The target was a bacterial protein with a HicB-like antitoxin domain, from a toxin-antitoxin system. The site on it combined a stretch of β-strands with the face of a neighbouring helix, and the binder was a nanobody (VHH).

Target sequence: MKRAYPIIIKEEEGDYYVRIPDFNISTQGTDVADAIAMARDAIGLVGIDMQDDKKELPEPYSIKEESEEGDILTLVDVDFTEYRKKNDNRAVKKNLTIPSWLNEEANRAGVNFSRLLQEALMEHLNLR

Starting nanobody: EVQLVESGGGVVQPGRSLRLSCAASGFVFRVFVMHWVRQAPGKGLEWIGNIYPSGTTHYNPSLKSLVTISRDDSTNTLYLQMNSLRAEDTAIYYCARGTGYGSIEGLDYWGKGTLVTVSS

Co-folded model of the target and the binder:
């Protein structure tokens, strides 16, 4: 489920303070792009926590808030389904086949197969 | 449900230091701005300061040199360090959750408070 929520960003002394009225939360970023990313993360975390508690998500613009001169007003899209998947740290079993000689070398070296696979997948998918 | 429980209050002598704790539960503590507020006997609420998820703090200018706010997101705990306490620091101290503005407006959940008495 995707929703877009309004946010208000205020720059003060090189920091970017964010208000997220519908959730009544605030956050901070080092620039506008970081502030938007921080807001998206906060909305996602609070939103899935509310859903897990059987609460309805607030509707966009459900809380009025005045902005000040010079504030940056924008919308942040949040896909709660995708956010939940991305933040799901449950382990999943995968059955894999590798050459026997490679398995013996990896075992001899004490390789953690699961960690190495995750690192390789993150790099291949450009997820860091 | 959101719960905020302050502790560490009590009677202290003038000039001494005291650290208050606020145990948080029932919400995603690490993404919220947290605040300290106090109320002296017979007076209104006085905002002490706040701390952002990033660790950035803001303080009431009149208290800036006397207090330090910190947080430990691994234990969902907010702290208030107070130094060089005076009789006028006698108050009920509250932790609260809310927005990042330097006022009591927008604070949606409050603890029950902990009493600090500064007495010689």

All structures and binding effects described here were computed, and it would take experiments to confirm them. Residues are numbered sequentially along each chain, not by an antibody scheme. Each trial made one replacement in the template, meaning the best design up to that point.

## Trial 1: position 58

With histidine 58 changed to tryptophan, the nanobody was predicted to bind far less readily. His58, in CDR2, had both rested against the target's Tyr17 and hydrogen-bonded to it. The variant could not be placed reliably on the target, so its contacts were unknown. Probably the larger indole could not reproduce the fit and bonding geometry of the imidazole. The template kept His58.

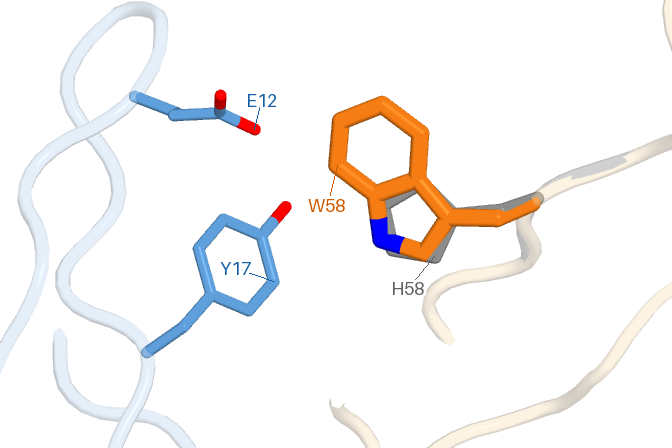
Histidine 58 to tryptophan, overlaid on the template's pose, with the old side chain in gray, the new one in orange and the target's Glu12 and Tyr17 in blue. Throughout, dashed lines are the polar contacts of just the one model drawn; only those that persist from model to model count as bonds in the text.

## Trial 2: position 28

Valine 28 to asparagine was a large setback for predicted binding. In CDR1, Val28 had lain against Asp49 of the target helix, whereas the asparagine variant gave no dependable model of the complex. Although its neighbour was an acid, this position seemed to need a nonpolar surface more than a polar amide. Valine stayed.

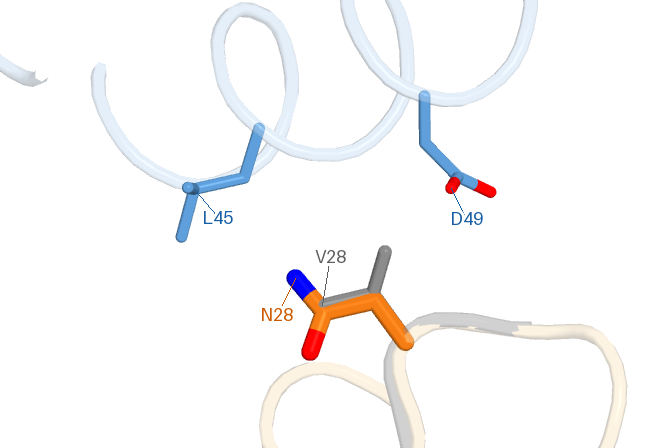
Valine 28 to asparagine, overlaid on the template's pose beside the target's Leu45 and Asp49.

## Trial 3: position 32

Applied to the template, phenylalanine 32 to valine strongly disfavored binding in the model. This CDR1 ring had contacted the target's Ile25 and Val46, a hydrophobic patch where strand meets helix. With valine, no convincing binding arrangement emerged. Valine is also hydrophobic, but it was presumably too short to span the patch, and it was not kept.

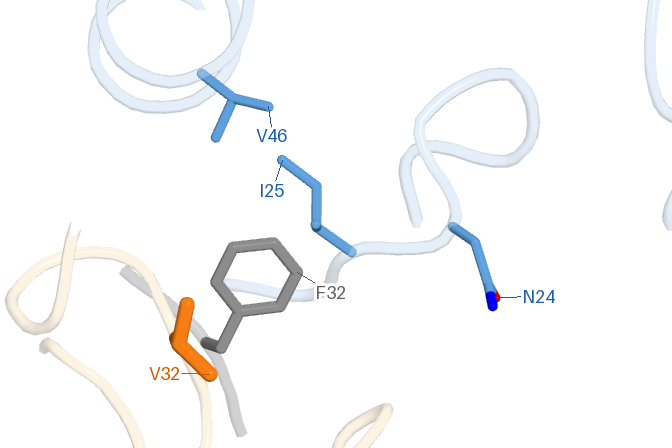
Phenylalanine 32 to valine, with the target's Asn24, Ile25 and Val46.

## Trial 4: position 52

On changing tyrosine 52 to phenylalanine, predicted affinity worsened. Either ring at this CDR2 position lay against the target's Tyr17, Thr27 and Gln28, so the contacts did not explain the difference. The hydroxyl may simply have suited this rather polar strand surface. The template was unchanged.

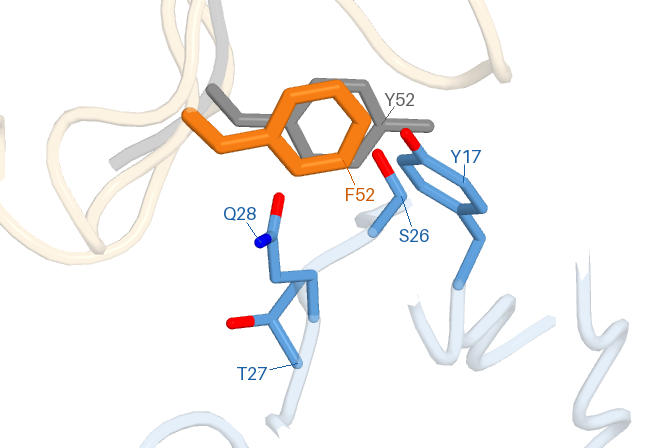
Tyrosine 52 to phenylalanine, with the target's Tyr17, Ser26, Thr27 and Gln28.

## Trial 5: position 99

After threonine 99 was changed to isoleucine, the nanobody was expected to bind much less readily. Thr99, in CDR3, had leaned on the target's Arg19, but the variant's placement was too uncertain to assign contacts. Isoleucine keeps the β-branch while exchanging the hydroxyl for an ethyl group, which was probably too bulky or too greasy for these polar surroundings. Threonine was retained.

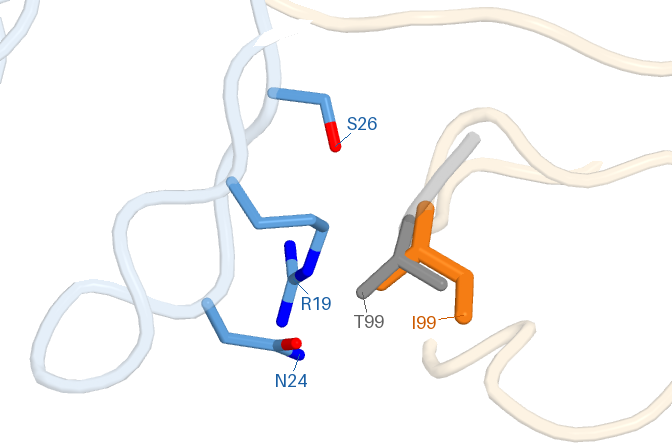
Threonine 99 to isoleucine, with the target's Arg19, Asn24 and Ser26.

## Trial 6: position 54

Serine 54 to arginine was an improvement in predicted binding. The CDR2 serine had hydrogen-bonded to Gln28 on a target strand. Arginine instead reached the helix, forming a salt bridge with Asp34 and lying against Met38. A long side chain with a charged tip can offer packing and ion pairing together, which apparently outweighed the lost hydrogen bond. This variant became the template.

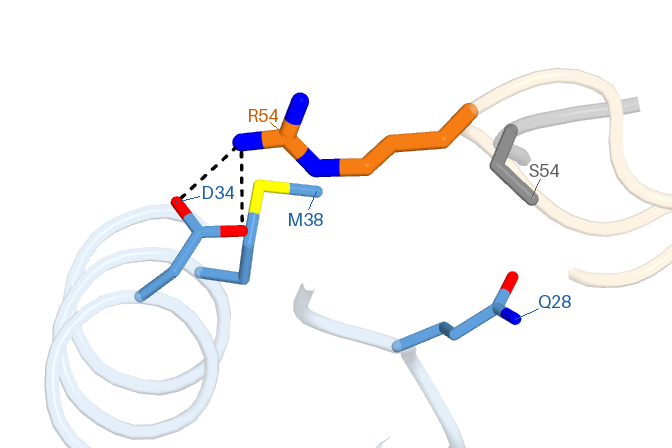
Serine 54 to arginine, with the target's Gln28, Asp34 and Met38.

## Trial 7: position 31

In the new template, valine 31 to leucine strongly disfavored modelled binding. Val31 of CDR1 had sat against the target's Ala42. Leucine touched Met38, Asp41 and Leu45 as well, and made a backbone hydrogen bond to the target's Thr27, while the nanobody's Tyr52 lost its contact with that threonine. Touching more residues evidently did not mean fitting better: the extra bulk may have wedged against the helix and disturbed the neighbouring packing. Val31 remained.

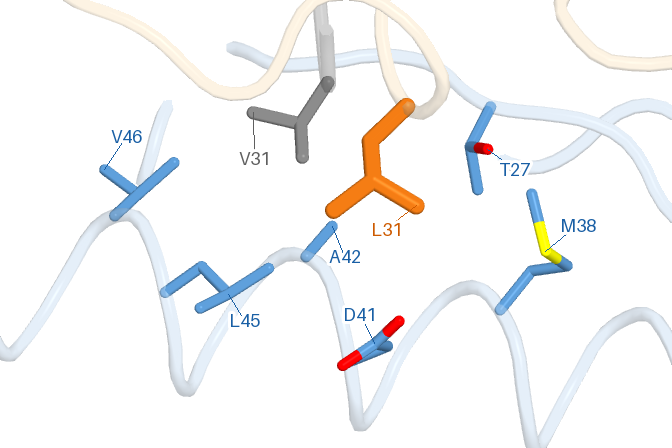
Valine 31 to leucine, with the target's Thr27, Met38, Asp41, Ala42, Leu45 and Val46.

## Trial 8: position 54

When arginine 54 was changed to glycine, computed affinity fell sharply. The salt bridge to the target's Asp34 and the contact with Met38 disappeared, and glycine made no lasting contact in their place. In CDR3, Thr99 gained a backbone hydrogen bond to the target's Arg19, but Gly100 lost its backbone bond to the target's Ser26, and Tyr101 lost a hydrogen bond to the target's Glu65. Removing the side chain probably cost an anchor and may also have loosened the loop. The template kept Arg54.

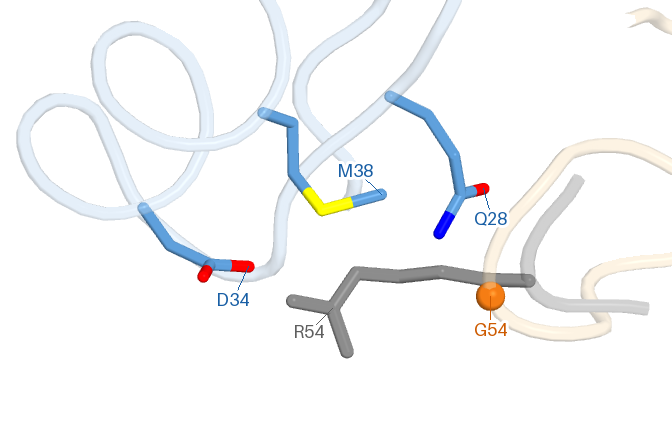
Arginine 54 to glycine, with the target's Gln28, Asp34 and Met38.

## Trial 9: position 28

With valine 28 changed to threonine, the nanobody was predicted to bind less readily. In this template, valine touched both Leu45 and Asp49 of the target; threonine kept the first contact and hydrogen-bonded to Asp49. Elsewhere, the nanobody's Thr56 gained contact with the target's Asp15, and the backbone bond to the target's Ser26 passed from Gly100 to Thr99. The nanobody's Tyr52 and Thr99 also came away from Thr27 and Asn24, respectively.

The new hydrogen bond perhaps did not repay the cost of stripping water from the hydroxyl and shifting the interface. As with asparagine, the result suggested a nonpolar preference, and valine stayed.

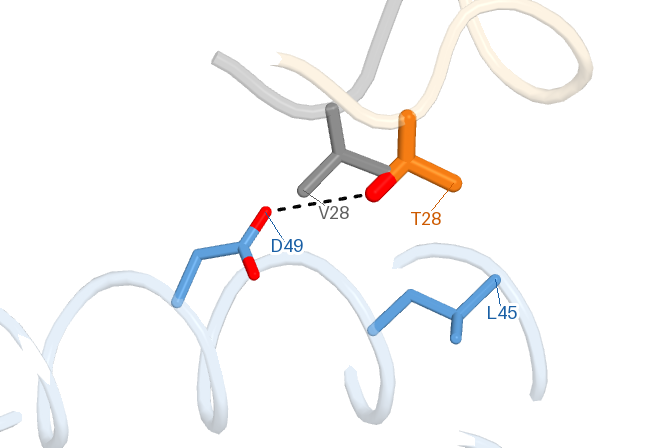
Valine 28 to threonine, with the target's Leu45 and Asp49.

## Trial 10: position 52

Tyrosine 52 to phenylalanine, now alongside Arg54, was again a predicted setback. The ring still met the target's Tyr17, Thr27 and Gln28. In CDR3, Thr99 gained a backbone hydrogen bond to the target's Arg19, and Tyr101 lost its bond to the target's Glu65. The same outcome in two backgrounds argued that the hydroxyl mattered, although no bonding partner for it was evident. Tyr52 was retained.

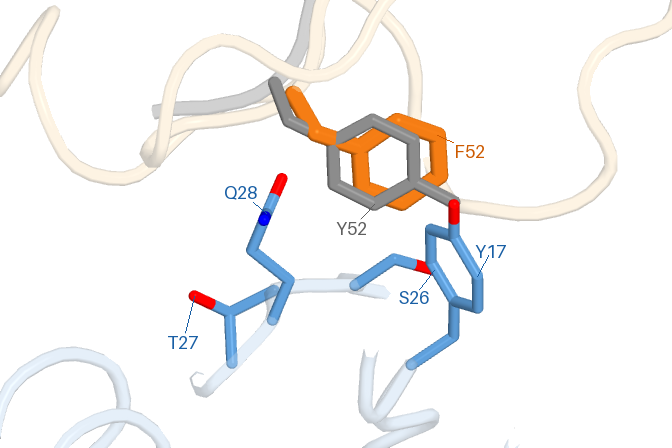
Tyrosine 52 to phenylalanine, shown against the target's Tyr17, Ser26, Thr27 and Gln28.

## Trial 11: position 101

Applied to the template, tyrosine 101 to aspartate favored binding in the model. The CDR3 tyrosine had rested on the target's Arg19 and hydrogen-bonded to Glu65, whereas aspartate made no persistent contact, so direct interactions did not account for the gain. Longer-range attraction to Arg19 or a more comfortable loop conformation was possible, but both were conjecture. Asp101 was carried forward with Arg54.

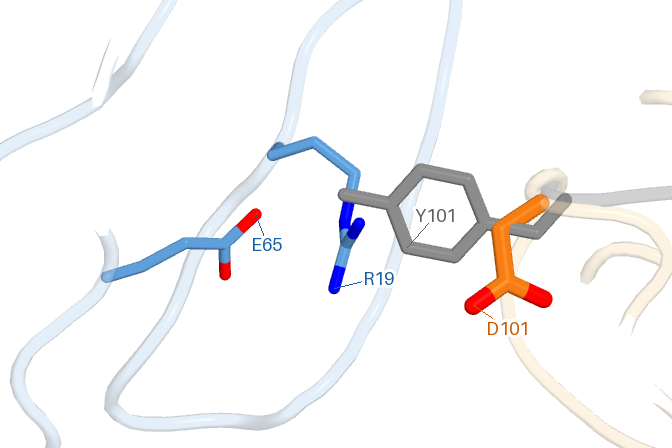
Tyrosine 101 to aspartate, with the target's Arg19 and Glu65.

## Trial 12: position 32

On changing phenylalanine 32 to tyrosine, predicted affinity was roughly maintained. Tyrosine covered the target's Ile25 and Val46 just as phenylalanine had. Taken with the valine result, this suggested that the large ring did the work and that an added hydroxyl was merely tolerated. The template kept Phe32.

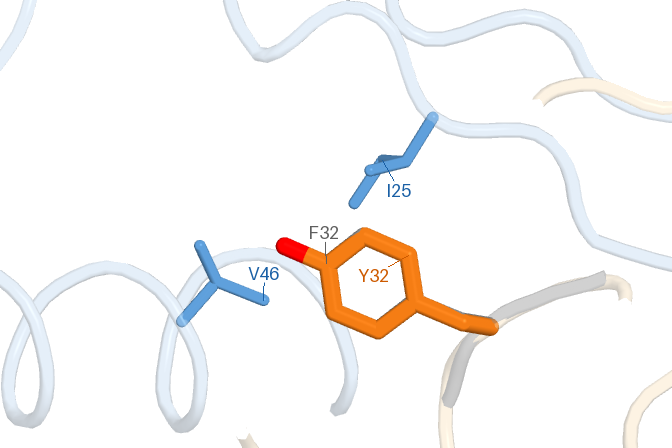
Phenylalanine 32 to tyrosine, with the target's Ile25 and Val46.

## Trial 13: position 56

After threonine 56 was changed to lysine, the nanobody was expected to bind more readily. The CDR2 threonine had hydrogen-bonded to the target's Gln28. Lysine lay along Gln28 and Asp15 and formed a salt bridge with the latter. Much as at position 54, the gain seemed to come from exchanging a short polar side chain for a basic one long enough to pair with a carboxylate. Lys56 joined the template.

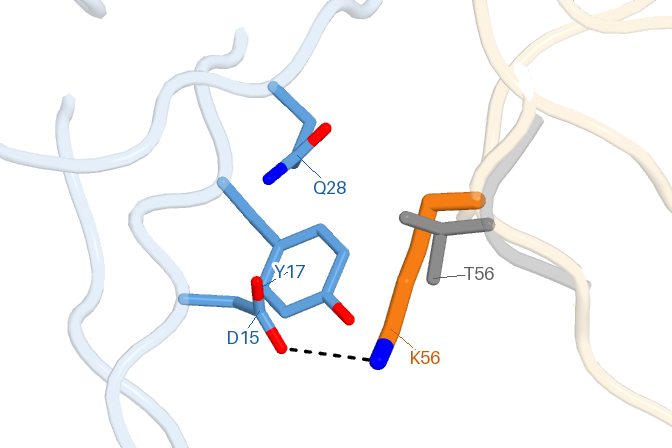
Threonine 56 to lysine, with the target's Asp15, Tyr17 and Gln28.

## Trial 14: position 56

Lysine 56 to asparagine was a setback for computed binding. Asparagine hydrogen-bonded to the target's Asp15, Tyr17 and Gln28 and still rested against Gln28, but the salt bridge was gone. The nanobody's Pro53 and Arg54 also gained contacts, with the target's Thr27 and Gln28 respectively. This richer neutral network apparently could not make up for the charge pair, and Lys56 stayed.

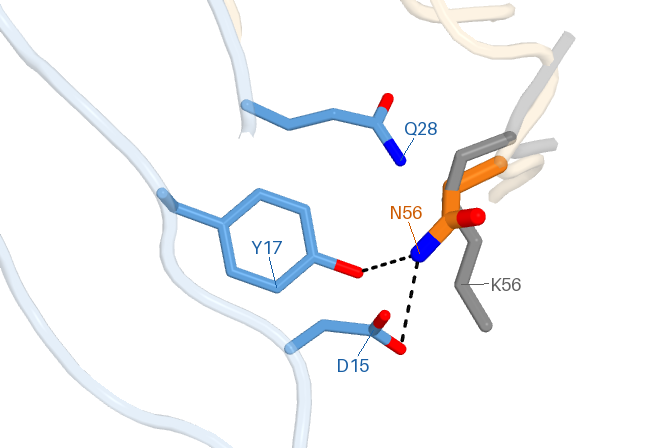
Lysine 56 to asparagine, with the target's Asp15, Tyr17 and Gln28.

## Trial 15: position 99

Introduced into the template, threonine 99 to serine disfavored predicted binding. Threonine had fitted against the target's Arg19 and Asn24, while serine only grazed Asn24 and Ser26. The missing methyl group probably supplied that packing. Since the larger isoleucine had also fared poorly, the position appeared to need threonine's particular size and polarity, and the template kept it.

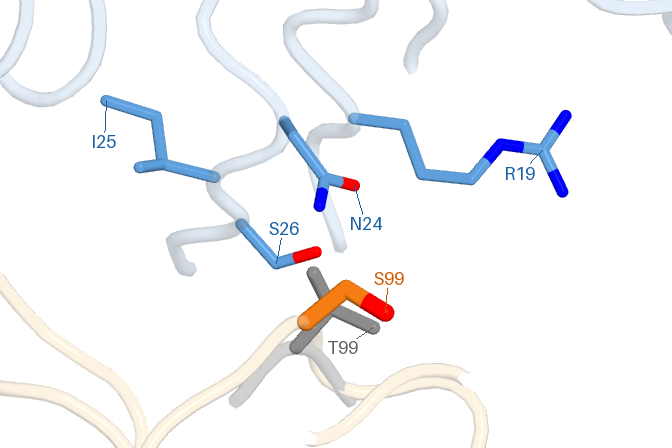
Threonine 99 to serine, with the target's Arg19, Asn24, Ile25 and Ser26.

## The best design

The best design carried three replacements: serine 54 to arginine, threonine 56 to lysine and tyrosine 101 to aspartate. It was predicted to bind far better than the starting nanobody, and its interface was modelled with confidence.

Final sequence: EVQLVESGGGVVQPGRSLRLSCAASGFVFRVFVMHWVRQAPGKGLEWIGNIYPRGKTHYNPSLKSLVTISRDDSTNTLYLQMNSLRAEDTAIYYCARGTGDGSIEGLDYWGKGTLVTVSS

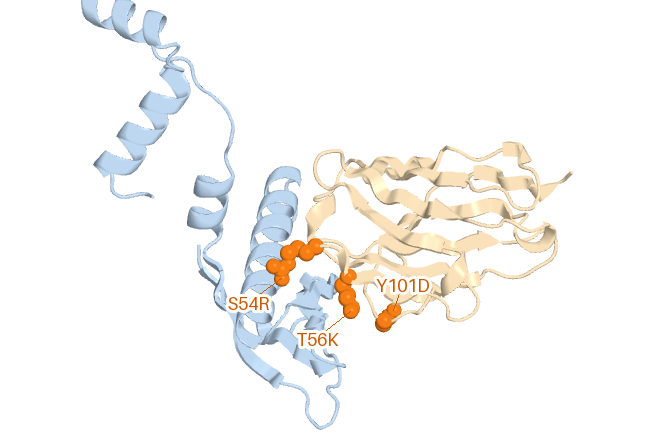
The whole final complex, with the target in pale blue, the nanobody in pale orange and the side chains of Arg54, Lys56 and Asp101 as orange spheres.

## What this target wanted from a binder

In CDR1, the predictions favored closely sized hydrophobic groups: Val28 against the target's Leu45 and Asp49, Val31 against Ala42, and phenylalanine or tyrosine at position 32 over Ile25 and Val46. In CDR2, they favored long basic side chains, with Arg54 reaching the target's Asp34 and Lys56 its Asp15, together with the polar rings of Tyr52 and His58 on the strands around the target's Tyr17.

In CDR3, they favored threonine at position 99, against the target's Arg19 and Asn24, and aspartate over tyrosine at 101, for reasons that remained unclear. The final model also had a salt bridge from the nanobody's Arg30 to the target's Asp41, and contacts from Val33 and Gly100 to the target's Ser26, but those positions were never varied.

The predictions argued against polar residues at 28, extra bulk at 31 or 58, a small side chain at 32, removing the hydroxyl at 52, short neutral residues at 54 or 56, and either isoleucine or serine at 99. Overall, they favored matching size and charge to the local surface over simply adding contacts.